Q: Which surface of the target does this binder cover?

A: It covers an exposed strand edge, the helix beside it and the adjoining loops. The target is an oxalate/formate antiporter protein from Tetrahymena thermophila, or possibly one domain of it, and the design is a 69-residue minibinder.

Q: Here is the target sequence: MKKIGNEGASGLNSALANCINLSNLTLNLCFNQIGEVGASGLGSALANCINLSNLTLDLDRNQIGAIGASGLGSALANCINLSNLTLSLSQKQFICFGL

And here is the starting design: MKKKVTIILFFEGEDKDESEPLFEITLEGLTEKEIEKFVKKFLKDLKKDYPDYDVEFDPKKGRIYLKKK

Backbone model:
């Protein structure tokens, strides 16, 4: 069965990086074989969305690893207007909320 | 005018069965023109990344289909 992978994630990330006025994003990428490159790239794209205030991101059952999770988290720290964050990153998910 | 849009991506199966959705994205805070720009860019990237697939977009349903050529 075909999955998005890092390649498909790269295309999505490129399109998202242009959405500078985006205020709310819900993204379900569960079961898509996304690795650390795709996850880090997603964080970098969302850092361009300077008005983003609410993010729900499901990356469960991918292959992002500790490096990918760290890269995503570091990039999301640049989303200075982000007030609500729901992040699912593993087989046994860790959920973080920000205000 | 700001809009809320949900787009679902599908890979069509070889057996012509209805495929399970690959992912779902919901965008808020963009104008209709900004949504169109996002969709155009994403479709272009999909065509580049999946050259063996036809990329179809149904704007009424917010669905993108990747169909094996």
């Amino acid at each position: 069965m075909k999955k998005i992978g890092n390649e498909g994630a790269s295309g999505l990330n490129s399109a998202l990086a242009n959405c500078i006025n985006l205020s709310n994003l819900t993204l379900n990428l569960c079961f898509n074989q996304i690795g650390e490159v795709g996850a880090s790239g997603l964080g970098s794209a969302l850092a361009n969305c300077i008005n983003l205030s609410n993010l729900t991101l499901d990356l469960d059952r991918n292959q992002i690893g500790a490096i990918g999770a760290s890269g995503l988290g570091s990039a999301l720290a640049n989303c200075i207007n982000l007030s609500n964050l729901t992040l699912s990153l593993s087989q046994k998910q860790f959920i973080c909320f920000g205000l | 005018m700001k809009k809320k849009v949900t787009i679902i991506l599908f890979f069509e199966g070889e057996d012509k069965d209805e495929s399970e959705p690959l992912f779902e994205i919901t965008l808020e805070g963009l104008t209709e023109k900004e949504i169109e720009k996002f969709v155009k860019k994403f479709l272009k990237d999909l065509k580049k990344d999946y050259p063996d697939y036809d990329v179809e977009f149904d704007p009424k349903k917010g669905r993108i289909y990747l169909k094996k050529k």

How do they fit together?

A: The structures and binding changes all come from computation, with nothing measured at the bench. The binder's second strand pairs with the target's edge through backbone hydrogen bonds, from binder Glu24, Thr26 and Glu28 to target Asn28, Thr26, Asn24 and Ser23. The binder's helix lies against the target's helix. Each trial makes one or more swaps in the incumbent, the best design so far.

Q: What's the verdict on Phe23Gly, Asp45Glu and Tyr50Phe together?

A: Favourable: predicted binding improves, and this becomes the incumbent. Gly23 gives up the old ring's contacts with target Ile4, Leu12 and Leu27, while nearby binder Ile25 trades target Leu25 for Leu12. On the helix, the longer Glu45 reaches target Ser14 as well as Gly11, though binder Lys41 loses its hydrogen bond to that serine. In a loop, Phe50 loses the tyrosine's hydrogen bond to the target's Ile4 backbone but meets Gly8. No single swap can take the credit.

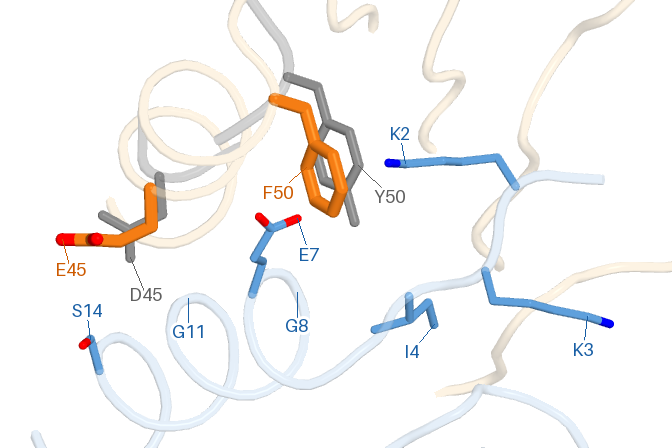
Tyr50Phe and Asp45Glu, with old side chains gray and new ones orange, beside target residues in blue, including Lys2, Gly8, Gly11 and Ser14. The close-ups each come from a single predicted structure, whose polar contacts are dashed; some don't hold up in repeat predictions, and the text doesn't count them.

Q: Would a variant with Leu22His, Phe38Arg and Phe50Pro bind less well than the incumbent?

A: Yes, it is predicted to bind far less well. The variant cannot be placed reliably, so its contacts are unknown. In the incumbent, Leu22 rests against target Ile4, Phe50 against target Lys2 and Gly8, and Phe38 covers target Leu12, Ala15, Leu16 and Cys19. Putting a charge on that nonpolar patch while changing two other hydrophobic contacts plausibly costs too much.

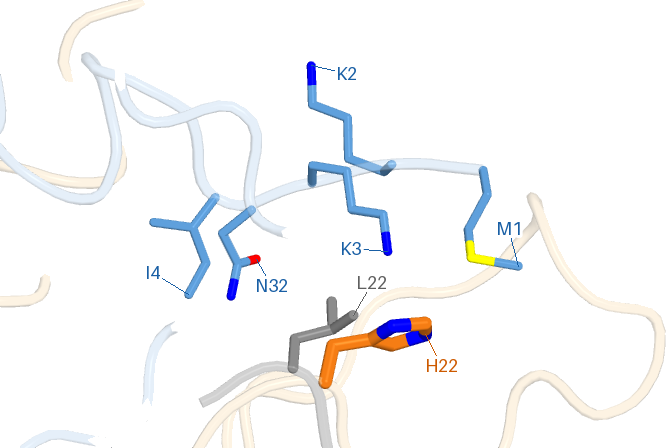
Leu22His, with the variant laid onto the earlier design's pose, near target Lys2, Ile4 and Asn32.

Q: How's binding affected by Leu22Ile, Thr26Ile and Glu45Lys?

A: Hardly at all in the prediction, so the incumbent stays. Ile22 keeps the contacts with target Ile4 and Asn32. Ile26 retains the backbone pairing with target Thr26 and also leans against it. Lys45 lies over target Gly11 and Ser14 just as glutamate does, which suggests that the sign of the charge matters little there.

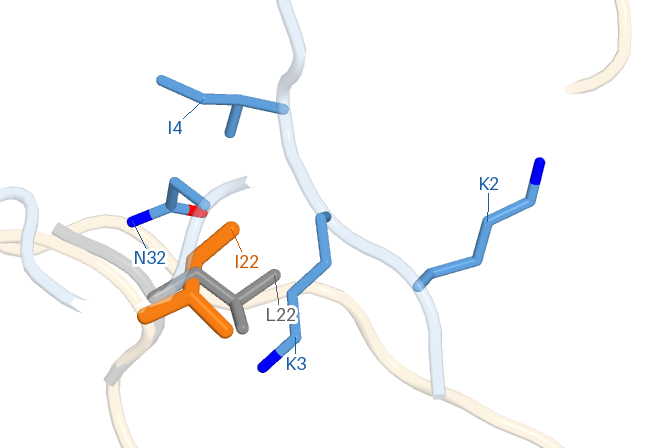
Leu22Ile beside target Lys2, Lys3, Ile4 and Asn32.

Q: Does the Lys37Arg variant bind less well than the incumbent?

A: No, it is predicted to bind about as well, and it is not adopted. This helix position makes no lasting target contact with either side chain, and the swap preserves the positive charge.

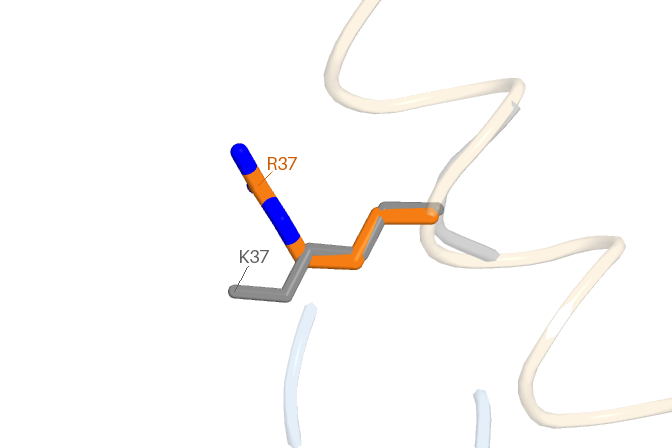
Lys37Arg, with no target residue close enough to be drawn.

Q: What's the verdict on Lys37Arg combined with Leu66Phe?

A: Favourable: modelled binding improves, and both swaps enter the incumbent. Since Lys37Arg alone is neutral, the gain seems to need Phe66, on the fourth strand. Neither position holds a steady contact with the target, and binder Phe50 even loses target Lys2, so the contacts don't explain the result.

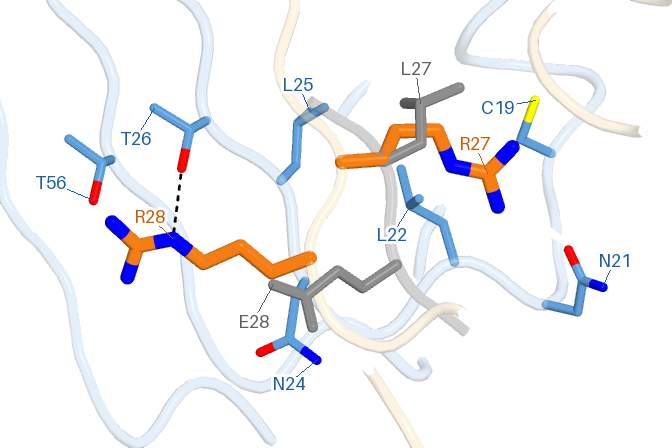
Leu27Arg and Glu28Arg near target Leu22, Asn24 and Thr26.

Q: That pair of strand swaps belongs to a separate trial, which precedes Leu66Phe and starts from the earlier incumbent. Would its variant, with Leu27Arg, Glu28Arg and Phe42Tyr, bind less well than that incumbent?

A: Yes, far less well by prediction, with no dependable bound arrangement, so none of the three carries forward. Leu27 normally sits against target Leu22, Glu28 pairs with target Ser23 and Asn24, and Phe42 covers target Gly11 and Leu12. Adjacent arginines may unsettle this end of the strand, but their effect cannot be separated from the tyrosine's. The incumbent from here is the design with Lys37Arg and Leu66Phe.

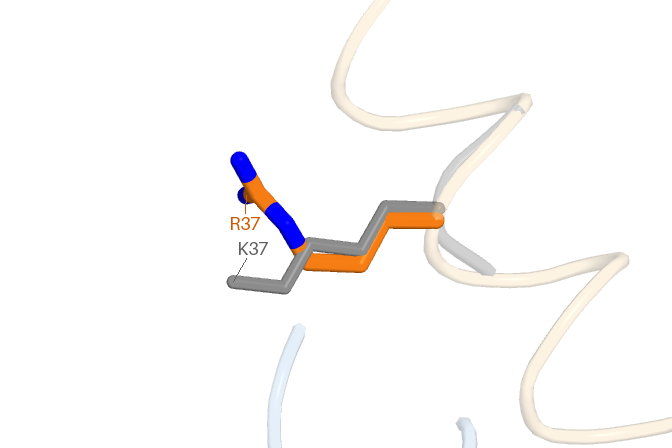
Lys37Arg in the variant that also carries Leu66Phe, with no target residue near enough to show.

Q: How's binding affected by Lys41Ile?

A: It isn't, really, according to the prediction. Ile41 keeps the lysine's contacts with Ser14 and Ala15 on the target helix and adds Asn18, to which binder Arg37 now forms a hydrogen bond. The added contacts bring no clear benefit, and the incumbent stands.

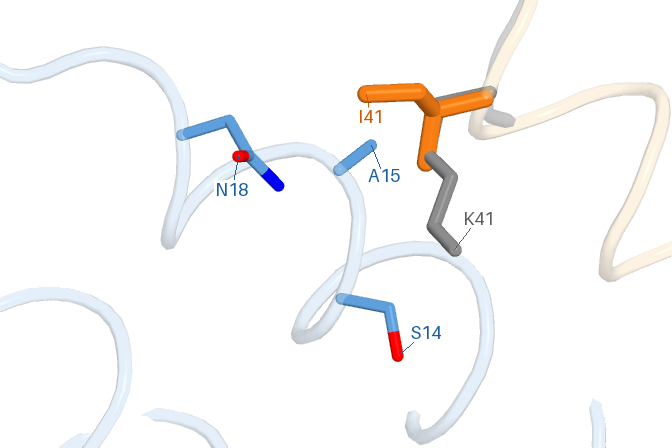
Lys41Ile beside target Ser14, Ala15 and Asn18.

Q: Does the Phe42Ala variant bind less well than the incumbent?

A: No, computed binding is about the same, and the swap is not kept. The ring covers target Gly11 and Leu12, whereas alanine only grazes Leu12 and Ala15. Binder Ile25 and Phe38 also lose target Leu12, while binder Leu46 settles against target Gly8. The interface seems able to adjust to the missing ring.

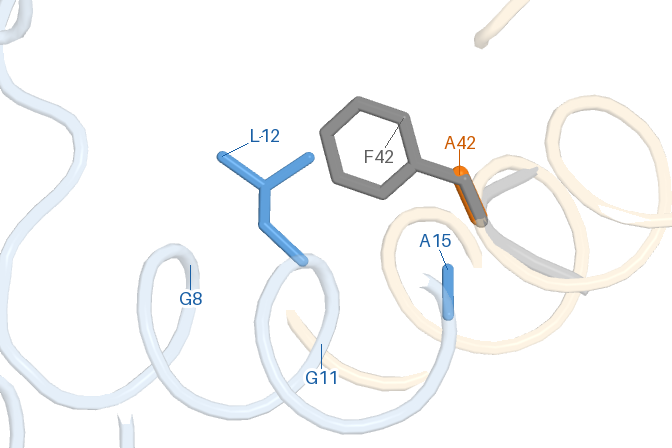
Phe42Ala facing target Gly8, Gly11, Leu12 and Ala15.

Q: What's the verdict on Leu46Phe?

A: Unfavourable, with weaker predicted binding, so leucine stays. Leu46, on the helix, just brushes target Gly8. Phenylalanine reaches across target Gly8, Gly11 and Leu12, but binder Ile25 loses its hold on that leucine. The larger ring may crowd the space between the helices, making its contacts at a neighbour's expense.

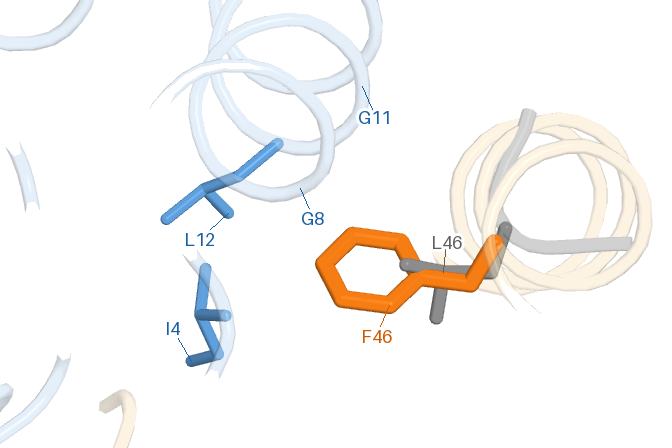
Leu46Phe near target Ile4, Gly8, Gly11 and Leu12.

Q: Would Lys41Ile and Phe42Ala together bind less well than the incumbent?

A: No, about as well in the model, like each swap alone, and neither is adopted. Ile41 again adds target Asn18, and Ala42 only skims target Ala15. Binder Leu46 gains target Gly8 while binder Phe38 loses target Leu12, so the pair reveals no hidden cooperation.

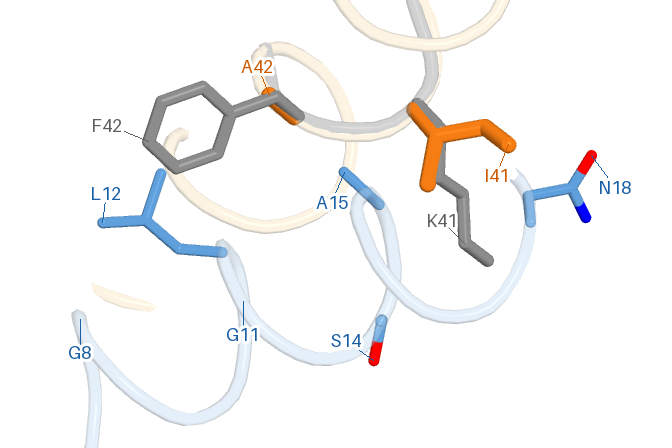
Lys41Ile and Phe42Ala opposite target Gly11, Leu12, Ser14, Ala15 and Asn18.

Q: How's binding affected by Phe42Asn?

A: Predicted binding scarcely moves, and the incumbent remains. Asn42 meets target Ala15 in place of Gly11 and Leu12. Elsewhere, binder Leu22 gains target Lys2 and binder Phe66 gains target Met1, while binder Glu45 loses target Ser14. With both alanine and a polar amide tolerated, position 42 appears not to need a large hydrophobic group.

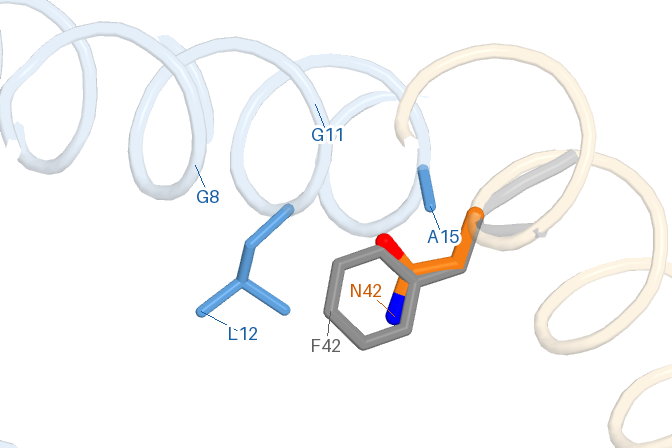
Phe42Asn facing target Gly8, Gly11, Leu12 and Ala15.

Q: Does the Tyr65Val variant bind less well than the incumbent?

A: No, it is predicted to bind better, and it becomes the incumbent. Position 65, on the fourth strand, has no persistent target contact before or after. However, binder Leu9 now meets target Ile4, and binder Leu22 meets target Lys2. Valine suits strands well, so it may help indirectly by adjusting the binder's sheet.

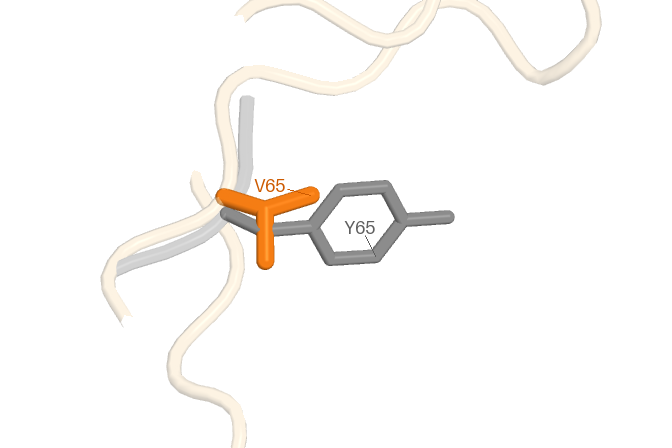
Tyr65Val, with no target residue within drawing distance.

Q: What's the verdict on Phe50Arg?

A: Unfavourable: modelled binding weakens, and the ring stays. In the incumbent, Phe50 lies against target Ile4, Glu7 and Gly8. Arginine keeps the Glu7 contact and hydrogen-bonds to the target backbone at Lys3 and Ile4, while binder Leu22 loses target Lys2. Those bonds must compete with water and probably don't repay the lost nonpolar contact.

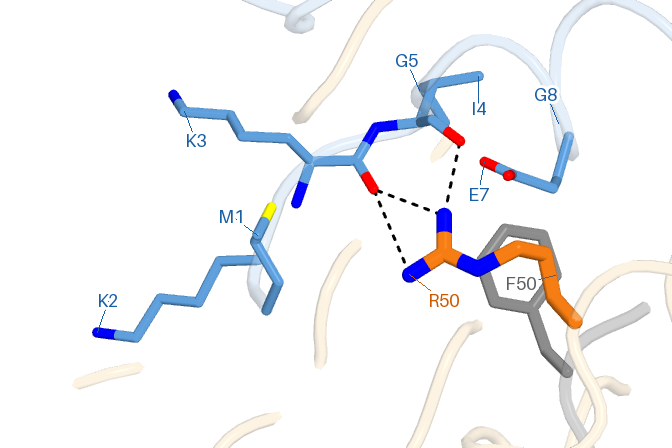
Phe50Arg beside target Lys3, Ile4, Glu7 and Gly8.

Q: Would a variant with Glu24Lys, Glu28Asp and Phe38Val bind less well than the incumbent?

A: Yes, its expected binding is much weaker, and it is dropped. Lys24 and Asp28 preserve the backbone pairing, and Asp28 adds a hydrogen bond to target Asn24. Val38, however, reaches only target Cys19, losing Leu12, Ala15 and Leu16. Binder Leu9, Leu22 and Phe50 shed contacts too. The missing ring is the likeliest cause, though this trial doesn't isolate it.

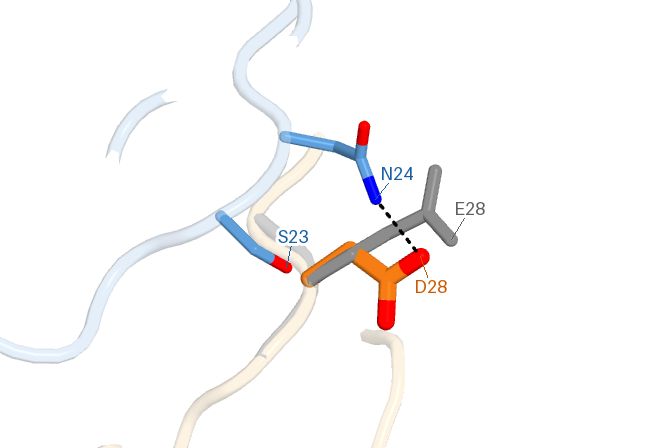
Glu28Asp beside target Ser23 and Asn24.

Q: How's binding affected by Glu20Met?

A: Very little, as computed, so the incumbent holds. Glu20, early in the second strand, touches target Met1, and methionine finds no regular partner. That contact at the tip of the target's chain seems to contribute little.

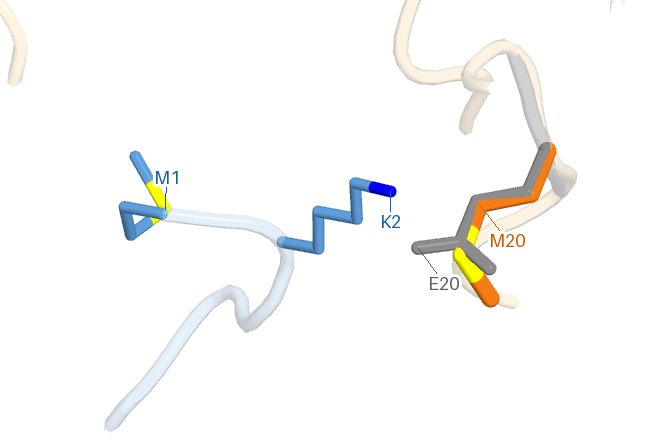
Glu20Met near target Met1 and Lys2.

Q: Does a variant with Glu20Asp and Leu46Phe bind less well than the incumbent?

A: Yes, far less well in the prediction, and it is set aside. The shorter Asp20 hardly reaches target Met1. Phe46 again spans target Gly8, Gly11 and Leu12 while binder Ile25 loses that leucine, and the contacts gained with Tyr65Val disappear. This fits crowding at position 46, but the larger drop could also reflect Asp20 or the changed incumbent.

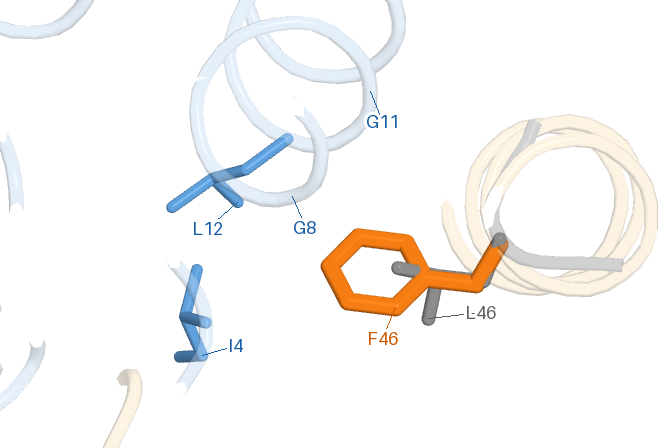
Leu46Phe against target Ile4, Gly8, Gly11 and Leu12.

Q: What's the verdict on Leu30Arg?

A: Strongly unfavourable, with much weaker predicted binding, so it isn't kept. Leu30, at the far end of the second strand, nestles against Cys19, Asn21 and Leu22 in a target loop. Arginine retains only the polar Asn21, and binder Ile25 loses target Leu12. A charged group is probably a poor partner for the loop's nonpolar side chains.

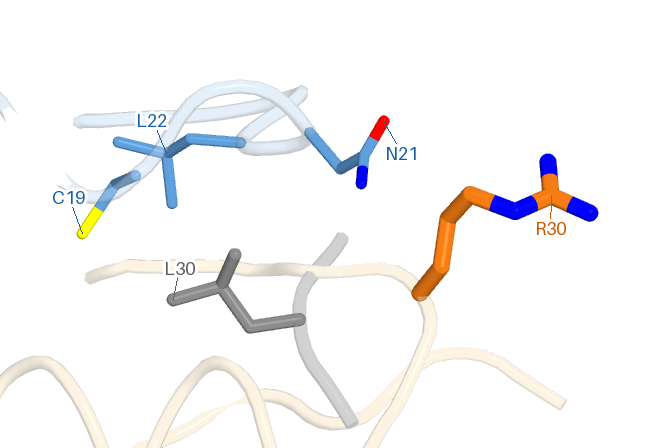
Leu30Arg beside target Cys19, Asn21 and Leu22.

Q: Would the Leu30Tyr variant bind less well than the incumbent?

A: Yes, it is modelled to bind far less well, and leucine stays. Tyrosine still touches target Cys19, Asn21 and Leu22, but binder Glu28 loses its backbone pairing with target Ser23, and binder Glu34 its hydrogen bond to target Asn21. The bulky ring may wedge the chains apart, suggesting that size matters here as well as chemistry.

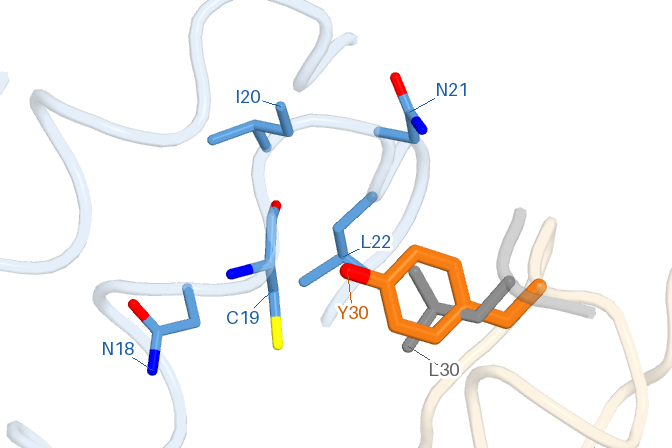
Leu30Tyr near target Asn18, Cys19, Asn21 and Leu22.

Q: How's binding affected by Leu22Gln, Glu24Gln and Gly29Trp?

A: Negatively, the prediction says, so the incumbent is unchanged. Gln22 adds hydrogen bonds to target Asn32 and the Phe31 backbone but loses Lys2. Gln24 keeps its backbone pairing, and Trp29, like glycine, only brushes target Asn21 and Ser23. Its neighbours suffer, though: binder Glu28 loses its bonds to target Ser23, and binder Leu30 loses target Cys19. Replacing the flexible glycine may distort this stretch, although the other swaps could contribute.

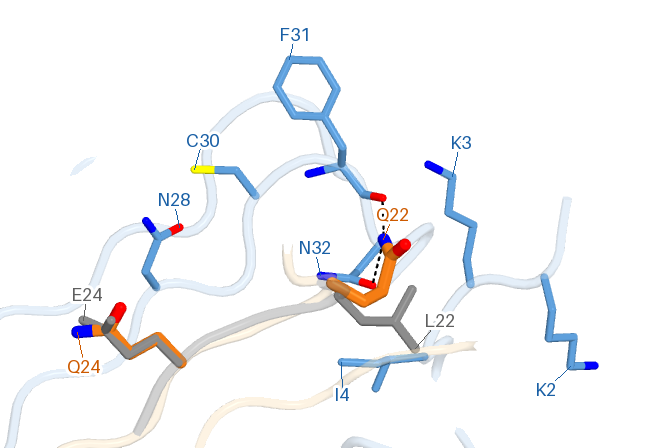
Leu22Gln and Glu24Gln near target Ile4, Asn28, Phe31 and Asn32.

Q: Which design comes out best overall?

A: The one carrying Phe23Gly, Lys37Arg, Asp45Glu, Tyr50Phe, Tyr65Val and Leu66Phe. It is predicted to bind far better than the start, with a confidently modelled interface. Its sequence is: MKKKVTIILFFEGEDKDESEPLGEITLEGLTEKEIERFVKKFLKELKKDFPDYDVEFDPKKGRIVFKKK

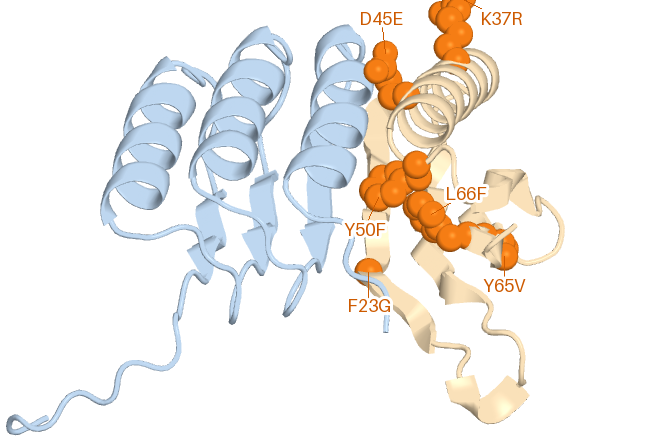
The whole final complex, with the target pale blue, the binder pale orange and the side chains that differ from the start as orange spheres.

Q: So what does this target want from a binder?

A: The predictions favour a strand that pairs with the target's edge through the backbone of binder positions 24, 26 and 28, supported by well-fitted nonpolar side chains. The clearest cases are leucine at 30, against target Cys19 and Leu22, and phenylalanine at 50, against target Ile4 and Gly8. Phenylalanine at 38 over the target helix and aliphatic residues at 22 and 27 also look useful, though that evidence comes from combined swaps.

Binder positions 20, 37, 41 and 42 tolerate the single swaps tried, while valine at 65 and phenylalanine at 66 seem to help indirectly. The predictions argue against arginine at 30 or 50, an aromatic ring at 30 or 46, and changes that loosen the pairing near target Ser23, even when they add contacts elsewhere.